Interviewer: What are we looking at? Start with the target, a 7,8-dihydroneopterin aldolase from Flammeovirgaceae, possibly one domain of it: MGKIKLDGIEFFAYHGFYKSERQVGRKFGVDLEVSTDFTKAAEEDSLEETINYEDLYKTIKTEMENPVHLLEFLANNICKKILELFPNVIEVTITLKKYNPPIGGICHSAGVTLSRSREAI

Designer: And the starting binder, a nanobody, with residues counted straight along the chain rather than by an antibody scheme: QVQLQESGGGLVQPGGSLRLSCAASGDVDSILAMGWYRQSPGKQRELVATIFASGSPSHVYSVKGRFTISRENAKNAWYLQMNSLKPEDTGVYYCHAYTSYARDSWGQGTQVTVSS

Backbone model:
């Protein structure tokens, strides 16, 4: 069982609970990790037996460009879409961060981490 | 918007082969991934295979080695070659597209029946 990671992805996006957040936008961070069996790809240098992280990135980007209110909802949507589009993914873990969140004080980021497996909806 | 049209379904004996085709029209440049799904009698629609705009195909374990998804960019078409067909492969097969606007498009479905 292997893991494929995309770390430190950044987007300017318009997610947020407050209307002002959805009007102004801000920077968000994304870390993604998928678990898959890439034994054949590792042994045979076979691209078809692994997951193309460009396809993972484009899926994340597409969902990040669709504004929502809650990071939890966005994280869940991304995890579900990854499981839906990538049949060889067994488990997906995402960390979403909202930078400089409007919480009434100085805070670098607020975020959520979510894991989903093919066996758990 | 993307419109999808399936063809190639039919009745076939166990061990036989069929080739499903999906033709895409409309905003085809927005397509990030294409898939084939199937719905067996009394069951939920399930993924069979996916191919991304990058050319990367993937198949679910139950069809690996028997089914092959492919695409032909010049015709905006995708195919599912189904070999060594079994009665459990019977169902309605749907073409699916996921777009860069986070939208899913579906065809009307084509019936595949594997029976003696």
């Amino acid at each position: 069982m292997g893991k494929i990671k995309l770390d430190g992805i950044e987007f300017f996006a318009y997610h947020g609970f407050y209307k002002s957040e959805r009007q102004v936008g801000r920077k968000f961070g994304v870390d993604l990790e998928v678990s898959t069996d890439f034994t054949k790809a590792a042994e045979e240098d076979s691209l078809e037996e692994t997951i193309n992280y460009e396809d993972l990135y484009k899926t994340i980007k597409t969902e990040m460009e669709n504004p929502v209110h809650l990071l939890e909802f966005l994280a869940n949507n991304i995890c579900k879409k990854i499981l839906e589009l990538f049949p060889n993914v067994i488990e997906v873990t995402i960390t979403l961060k909202k930078y400089n969140p409007p919480i009434g004080g100085i805070c670098h980021s607020a975020g959520v981490t979510l894991s989903r497996s093919r066996e758990a909806i | 918007q993307v419109q999808l049209q399936e063809s190639g379904g039919g009745l076939v004996q166990p061990g036989g082969s069929l080739r499903l085709s999906c033709a895409a029209s409309g905003d085809v440049d927005s397509i990030l991934a294409m898939g084939w799904y199937r719905q067996s009698p009394g069951k939920q629609r399930e993924l069979v295979a996916t191919i991304f705009a990058s050319g990367s195909p993937s198949h679910v374990y139950s069809v690996k080695g028997r089914f092959t998804i492919s695409r032909e960019n010049a015709k905006n078409a995708w195919y599912l070659q189904m070999n060594s067909l079994k009665p459990e492969d019977t169902g309605v097969y749907y073409c699916h597209a996921y777009t860069s606007y986070a939208r899913d498009s579906w065809g009307q479905g084509t019936q595949v029946t594997v029976s003696s």

Interviewer: Where does it sit on the target?

Designer: On a patch built from helix residues such as K58, T59, T62, E63, K81, E84 and L85, edged by loops carrying E49, D55, N66, F86 and P87. It is a mixed surface: L85, F86 and P87 offer nonpolar area, while several acids and two lysines surround them. In the starting model, the binder's F52 in CDR2 packs against D55, L85 and F86. Y98 in CDR3 lies against T62, K81 and L85 and hydrogen-bonds to E63. D104, also in CDR3, forms a salt bridge with K81 but sits close to the like-charged E84.

Interviewer: How far can I trust what you say about binding?

Designer: As far as a sensible guess: the structures and the effects on binding all come from a prediction model, and none has been measured.

Interviewer: Take the S100I variant, in CDR3. Is it a stronger binder than the parent?

Designer: Yes, stronger by prediction, so I100 enters the parent. S100 only grazes the target's T62. With I100, the backbone at this position hydrogen-bonds to N66, and the binder's L32 shifts from T62 to K58. The side chain doesn't make the new bond itself; perhaps a bulkier, nonpolar residue simply suits this stretch of the loop better than a small polar one.

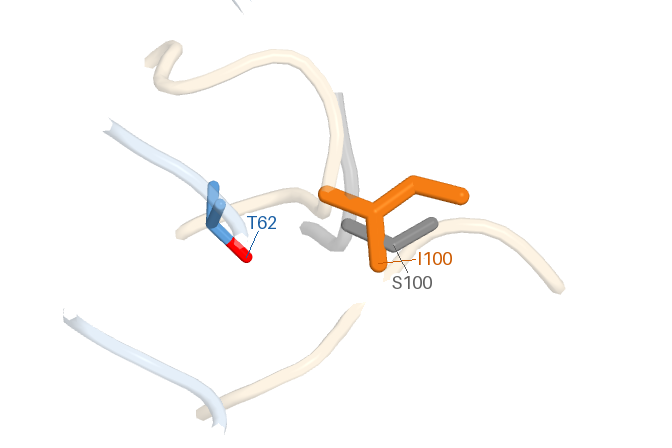
S100I in close-up, with the old side chain in gray, the new one in orange and the target's T62 in blue. Each close-up shows one of several predicted models, with close polar atoms joined by dashes; the discussion ignores those that don't recur across predictions.

Interviewer: Next, a pair: L32Y in CDR1 with F52W in CDR2. Are they predicted to strengthen or weaken binding to the target?

Designer: To weaken it, by a large margin, so the parent stays. Y32 actually gains contacts, packing on K58, T59 and T62 and hydrogen-bonding to both threonines. W52 keeps F52's contacts with D55, L85 and F86. Elsewhere, T50 no longer packs on L85 and S56 loses its bond to D55. One possible reading is that two larger aromatics crowd their neighbors. The pair can't tell us which mutation matters more.

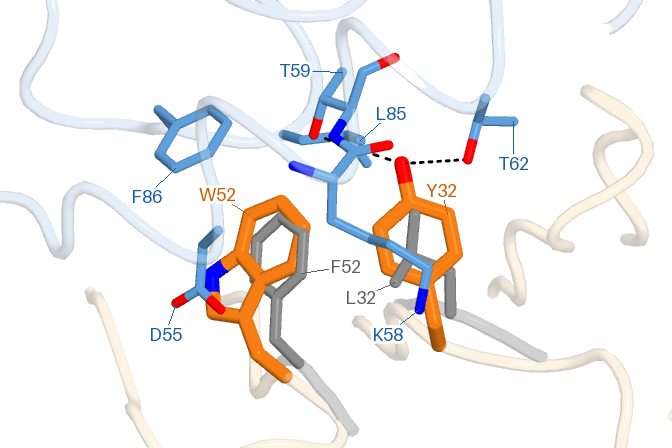
L32Y and F52W beside the target's D55, K58, T59, T62, L85 and F86.

Interviewer: Another pair, both in CDR3: Y98S and I100L. Does this variant bind the target less well than the parent?

Designer: Yes, far less well in the prediction, and it is dropped. Y98 packs on T62, K81 and L85 and bonds to E63; S98 keeps only L85. At position 100, the backbone bond to N66 gives way to a passing contact with T62. Serine is probably too small to replace tyrosine's broad ring, though the leucine may share the blame.

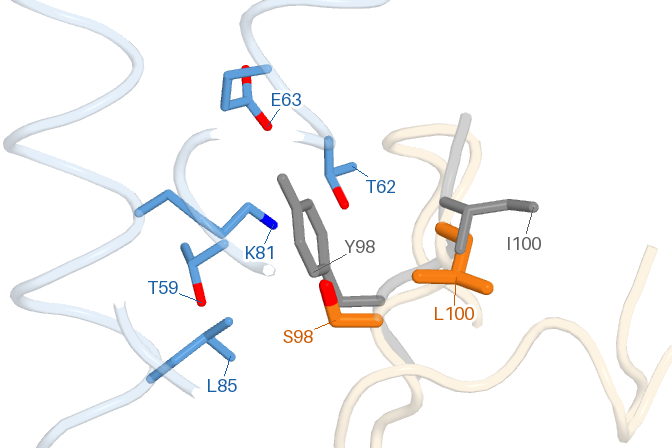
Y98S and I100L near the target's T59, T62, E63, K81 and L85.

Interviewer: Now A33Y, in CDR1. Is its effect on affinity positive, negative or null?

Designer: Null, as predicted, so A33 remains in the parent. Y33 packs on L85, just as the alanine does. Meanwhile Y37 loses its hydrogen bond to the backbone of E84, and T50 loses both its bond to L85's backbone and its packing there. Any benefit from the larger ring may be cancelled by those losses.

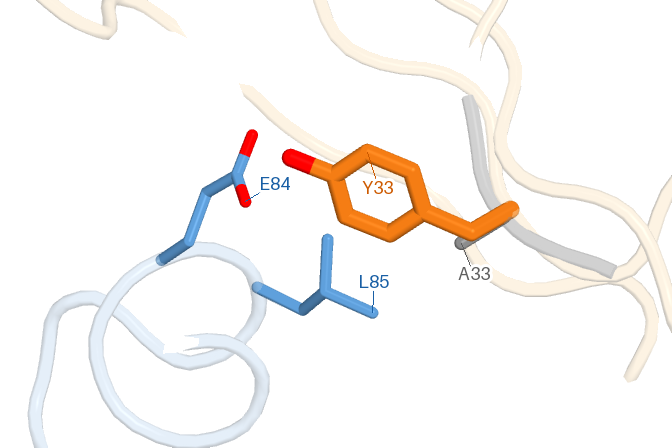
A33Y facing the target's E84 and L85.

Interviewer: What about L32I together with S56A, the second being in CDR2? Is that variant a stronger binder than the parent?

Designer: No, its predicted binding is equivalent, and the parent is unchanged. I32 packs on T62 as well as K58, where L32 reaches only K58. S56 hydrogen-bonds to N52 and D55, and A56 merely sits near them. The added packing may offset the lost bonds, or neither may count for much; the pair leaves that open.

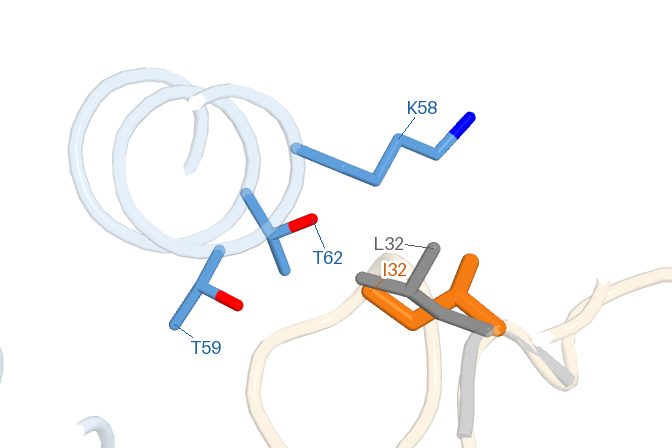
L32I next to the target's K58, T59 and T62.

Interviewer: Y101N, in CDR3. Is it predicted to strengthen or weaken binding?

Designer: To weaken it, plainly, so Y101 stays. Yet both the tyrosine and the asparagine make only slight contact with T62 and N66. The visible changes are at neighbors: A33 no longer packs on L85, nor A102 on N66. Those losses fit a weaker variant, but the contacts don't show why this mutation causes them.

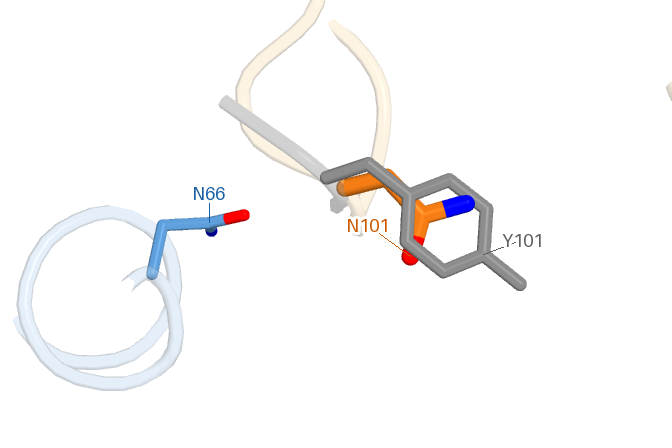
Y101N near the target's N66.

Interviewer: Then I100T combined with Y101R. Does that variant bind the target less well than the parent?

Designer: Yes, it is predicted to bind less well, and it isn't kept. With T100, the backbone bond to N66 disappears, leaving a light touch on T62. R101 is as marginal as Y101. L32, Y98 and A102 pick up some packing on the threonines T59 and T62, but L32 leaves K58, and A33 and T50 both leave L85. Threonine is more polar than isoleucine, which may suit this spot less, but arginine's part can't be separated out.

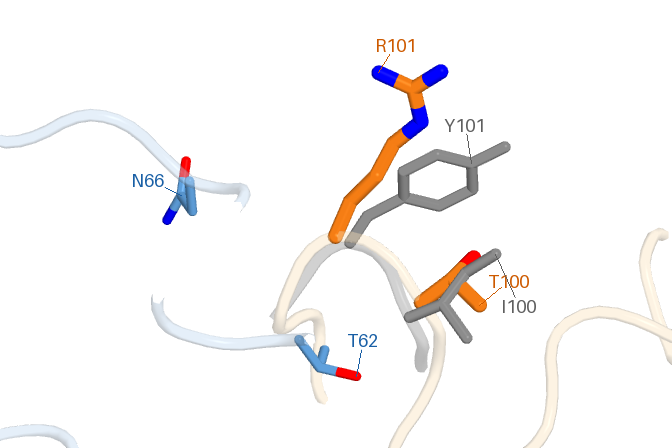
I100T and Y101R beside the target's T62 and N66.

Interviewer: P57T, in CDR2. Is the effect on affinity positive, negative or null?

Designer: Null in the prediction, so P57 stays. The proline has no steady contact with the target, and T57 only comes near E48. A position this far out of the interface probably has little to gain or lose from such a swap.

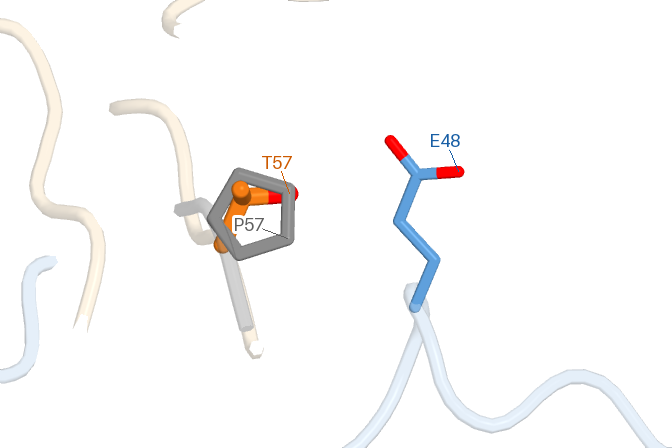
P57T near the target's E48.

Interviewer: A102P, in CDR3. Is this variant a stronger binder than the parent?

Designer: No, it is predicted to be far weaker, and the parent stands. A102 packs on N66, whereas P102 has no steady contact. L32 moves from K58 to T62, A33 leaves L85, and Y37 trades its bond to E84's backbone for contact with E84's side chain. Proline is rigid, so it may force the loop out of the shape the alanine allows.

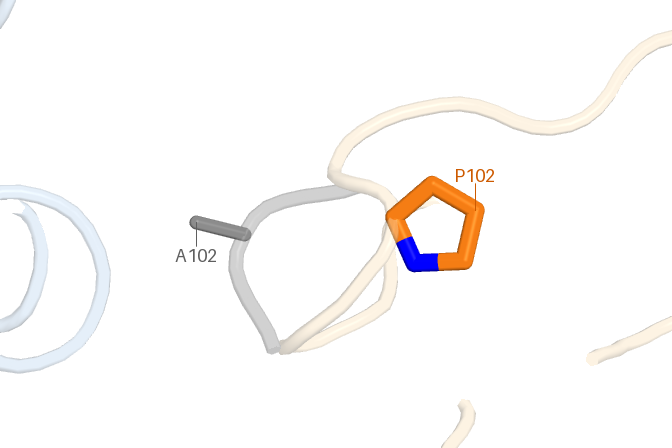
A102P with the old binder laid onto the new pose; no target residue lies close enough to be drawn.

Interviewer: A pair again: S56R in CDR2 and D104I in CDR3. Are they predicted to strengthen or weaken binding to the target?

Designer: To strengthen it, so both join I100 in the parent. R56 packs on N52 in place of serine's bonds to N52 and D55. I104 gives up the salt bridge with K81 and instead packs on K81 and E84. L47, a framework residue, now also packs on L85 and F86, while L32 moves to T62 and A33 loses L85. Removing an acid that sat beside E84 is a plausible source of the gain, but the two mutations were never tested apart.

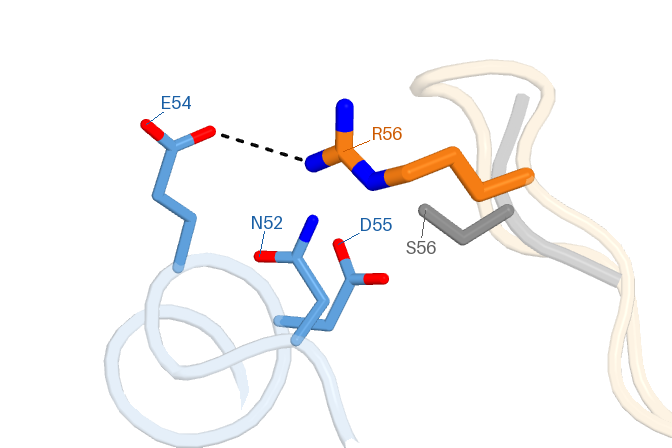
S56R near the target's N52, E54 and D55.

Interviewer: With that parent, Y101N comes up again. Does it bind the target less well this time?

Designer: No, just as well, according to the prediction, though it brings no gain and isn't adopted. Both side chains only skim N66, and no other contact changes. The earlier penalty came with lost packing at A33 and A102, and nothing like that appears here. The cost of this mutation seems to depend on its surroundings.

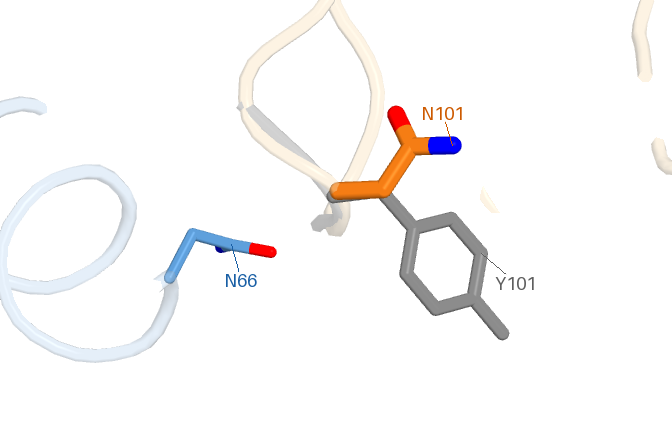
Y101N in the newer parent, near the target's N66.

Interviewer: I100G, then. Is its effect on affinity positive, negative or null?

Designer: Negative, by prediction, so I100 stays. The backbone bond to N66 is lost again, and G100 only brushes T62 and E63. The backbones of Y101 and A102 do gain bonds to E63, and Y101 packs on N66, but Y98 loses its packing on T59 and its bond to that residue's backbone. Glycine has no side chain and makes a loop more flexible, which may be what hurts.

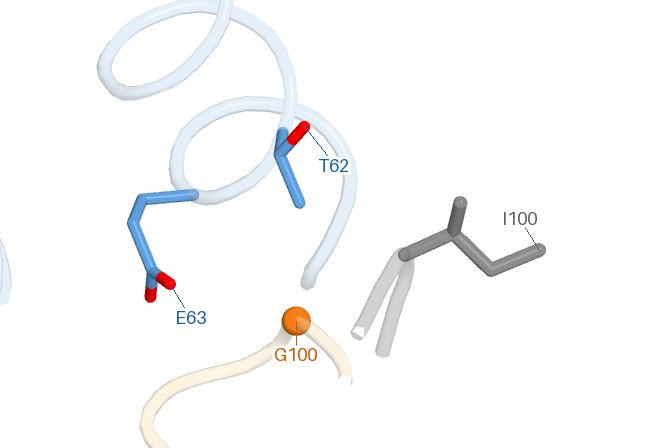
I100G beside the target's T62 and E63.

Interviewer: Y101Q. Is this variant a stronger binder than the parent?

Designer: No, equivalent in the prediction, and Y101 is retained. Like the tyrosine, Q101 makes only slight contact with N66, and nothing else shifts. With so little contact to alter, a neutral result is unsurprising.

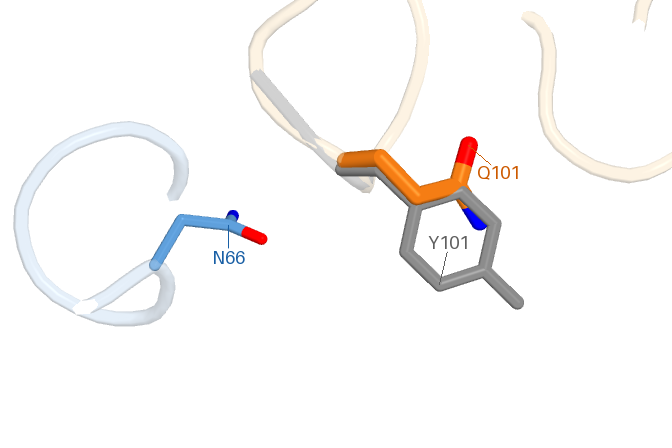
Y101Q near the target's N66.

Interviewer: A33Y returns too, now alongside I100, R56 and I104. Is it predicted to strengthen or weaken binding to the target?

Designer: To strengthen it, so Y33 enters the parent. A33 barely reaches L85 here. Y33 packs on K58 and L85, and it hydrogen-bonds to T59 and to the backbone of both D55 and T59. L32 regains K58 and I104 reaches L85, at the price of T50's packing on L85 and one bond from Y98. In the earlier parent, Y33 touched only L85 and the result was neutral, so the extra bonds are a likely reason for the difference.

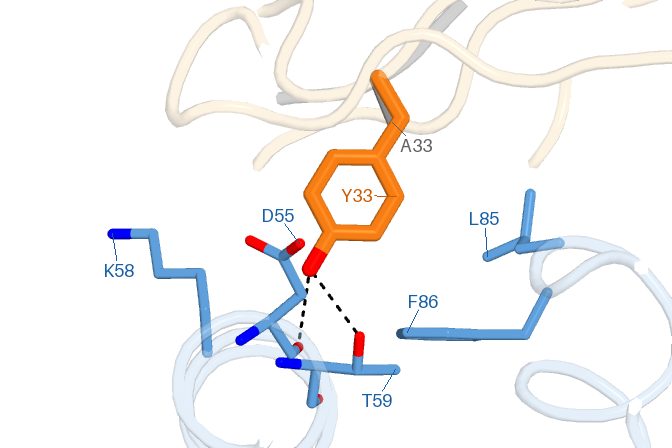
A33Y among the target's D55, K58, T59, L85 and F86.

Interviewer: S54W, in CDR2. Does this variant bind the target less well than the parent?

Designer: Yes, far less well as modelled, so S54 is kept. The serine only brushes D55, and the tryptophan finds no steady contact at all. L32 and Y33 both lose their packing on K58, and Y33 also loses its bond to T59's backbone. A side chain this large may be hard to fit here without disturbing the pose.

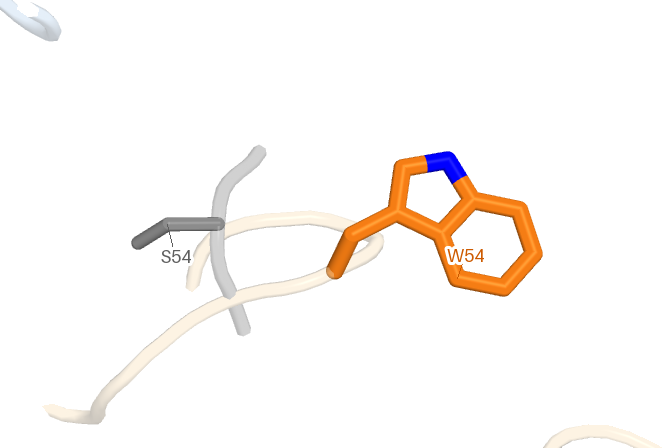
S54W with the old binder laid onto the new pose; no target residue lies close enough to be drawn.

Interviewer: And T50F, also in CDR2. Is its effect on affinity positive, negative or null?

Designer: Negative, and strongly so in the prediction; T50 stays. The threonine hydrogen-bonds to the backbone of L85. F50 packs on L85 instead, but Y37 loses its packing on E84, and L47 lets go of L85 and F86. The bulky ring probably displaces neighbors that were doing useful work.

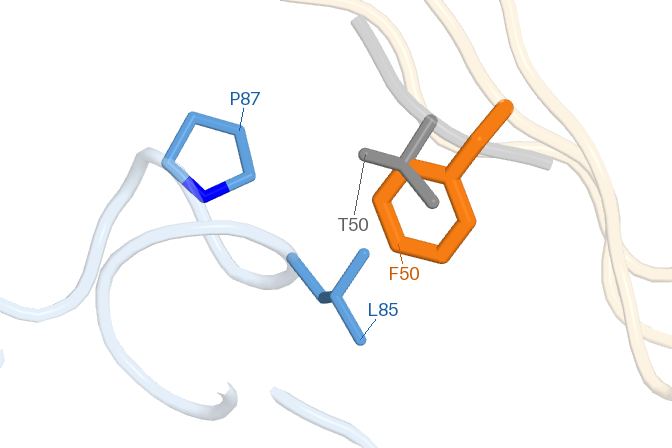
T50F near the target's L85 and P87.

Interviewer: So where does the design end up?

Designer: The best design is the parent carrying A33Y, S56R, S100I and D104I, with predicted binding far stronger than the start's. The model is confident in this interface, which still isn't proof of binding. Here is the sequence: QVQLQESGGGLVQPGGSLRLSCAASGDVDSILYMGWYRQSPGKQRELVATIFASGRPSHVYSVKGRFTISRENAKNAWYLQMNSLKPEDTGVYYCHAYTIYARISWGQGTQVTVSS

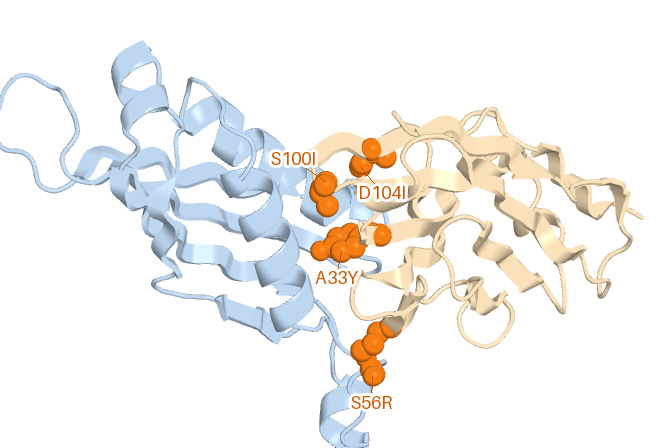
The whole final complex, with the target in pale blue, the binder in pale orange and the side chains that differ from the start as orange spheres.

Interviewer: What does this target want from a binder?

Designer: The predictions favor a CDR3 that keeps tyrosine at 98, facing T59, T62, E63, K81 and L85, though its replacement by serine was tried only alongside another mutation. They favor isoleucine at 100: serine and glycine each do worse on their own, while leucine and threonine do worse in pairs. Position 102 wants a small residue and not proline. At 104, a nonpolar side chain against K81, E84 and L85 looks better than an acid next to E84, with the caveat that S56R came along. R56 itself makes no notable contact in the final model, so its value is unclear.

In CDR1, tyrosine at 33 pays off once it can bond around D55 and T59. Position 32 accepts leucine or isoleucine; tyrosine there is doubtful, having been tried only with F52W. In CDR2, keep threonine at 50 for its bond to L85's backbone, and a small residue at 54. F52 packs well on D55 and F86, and there is no sign that tryptophan improves on it.

Positions 57 and 101 offer little to gain from the swaps tried, and 101 can still cost binding in some settings. Above all, avoid adding bulk where the fit is already close, and don't judge a mutation by its own contacts alone: several of the largest predicted losses come with neighbors losing their hold.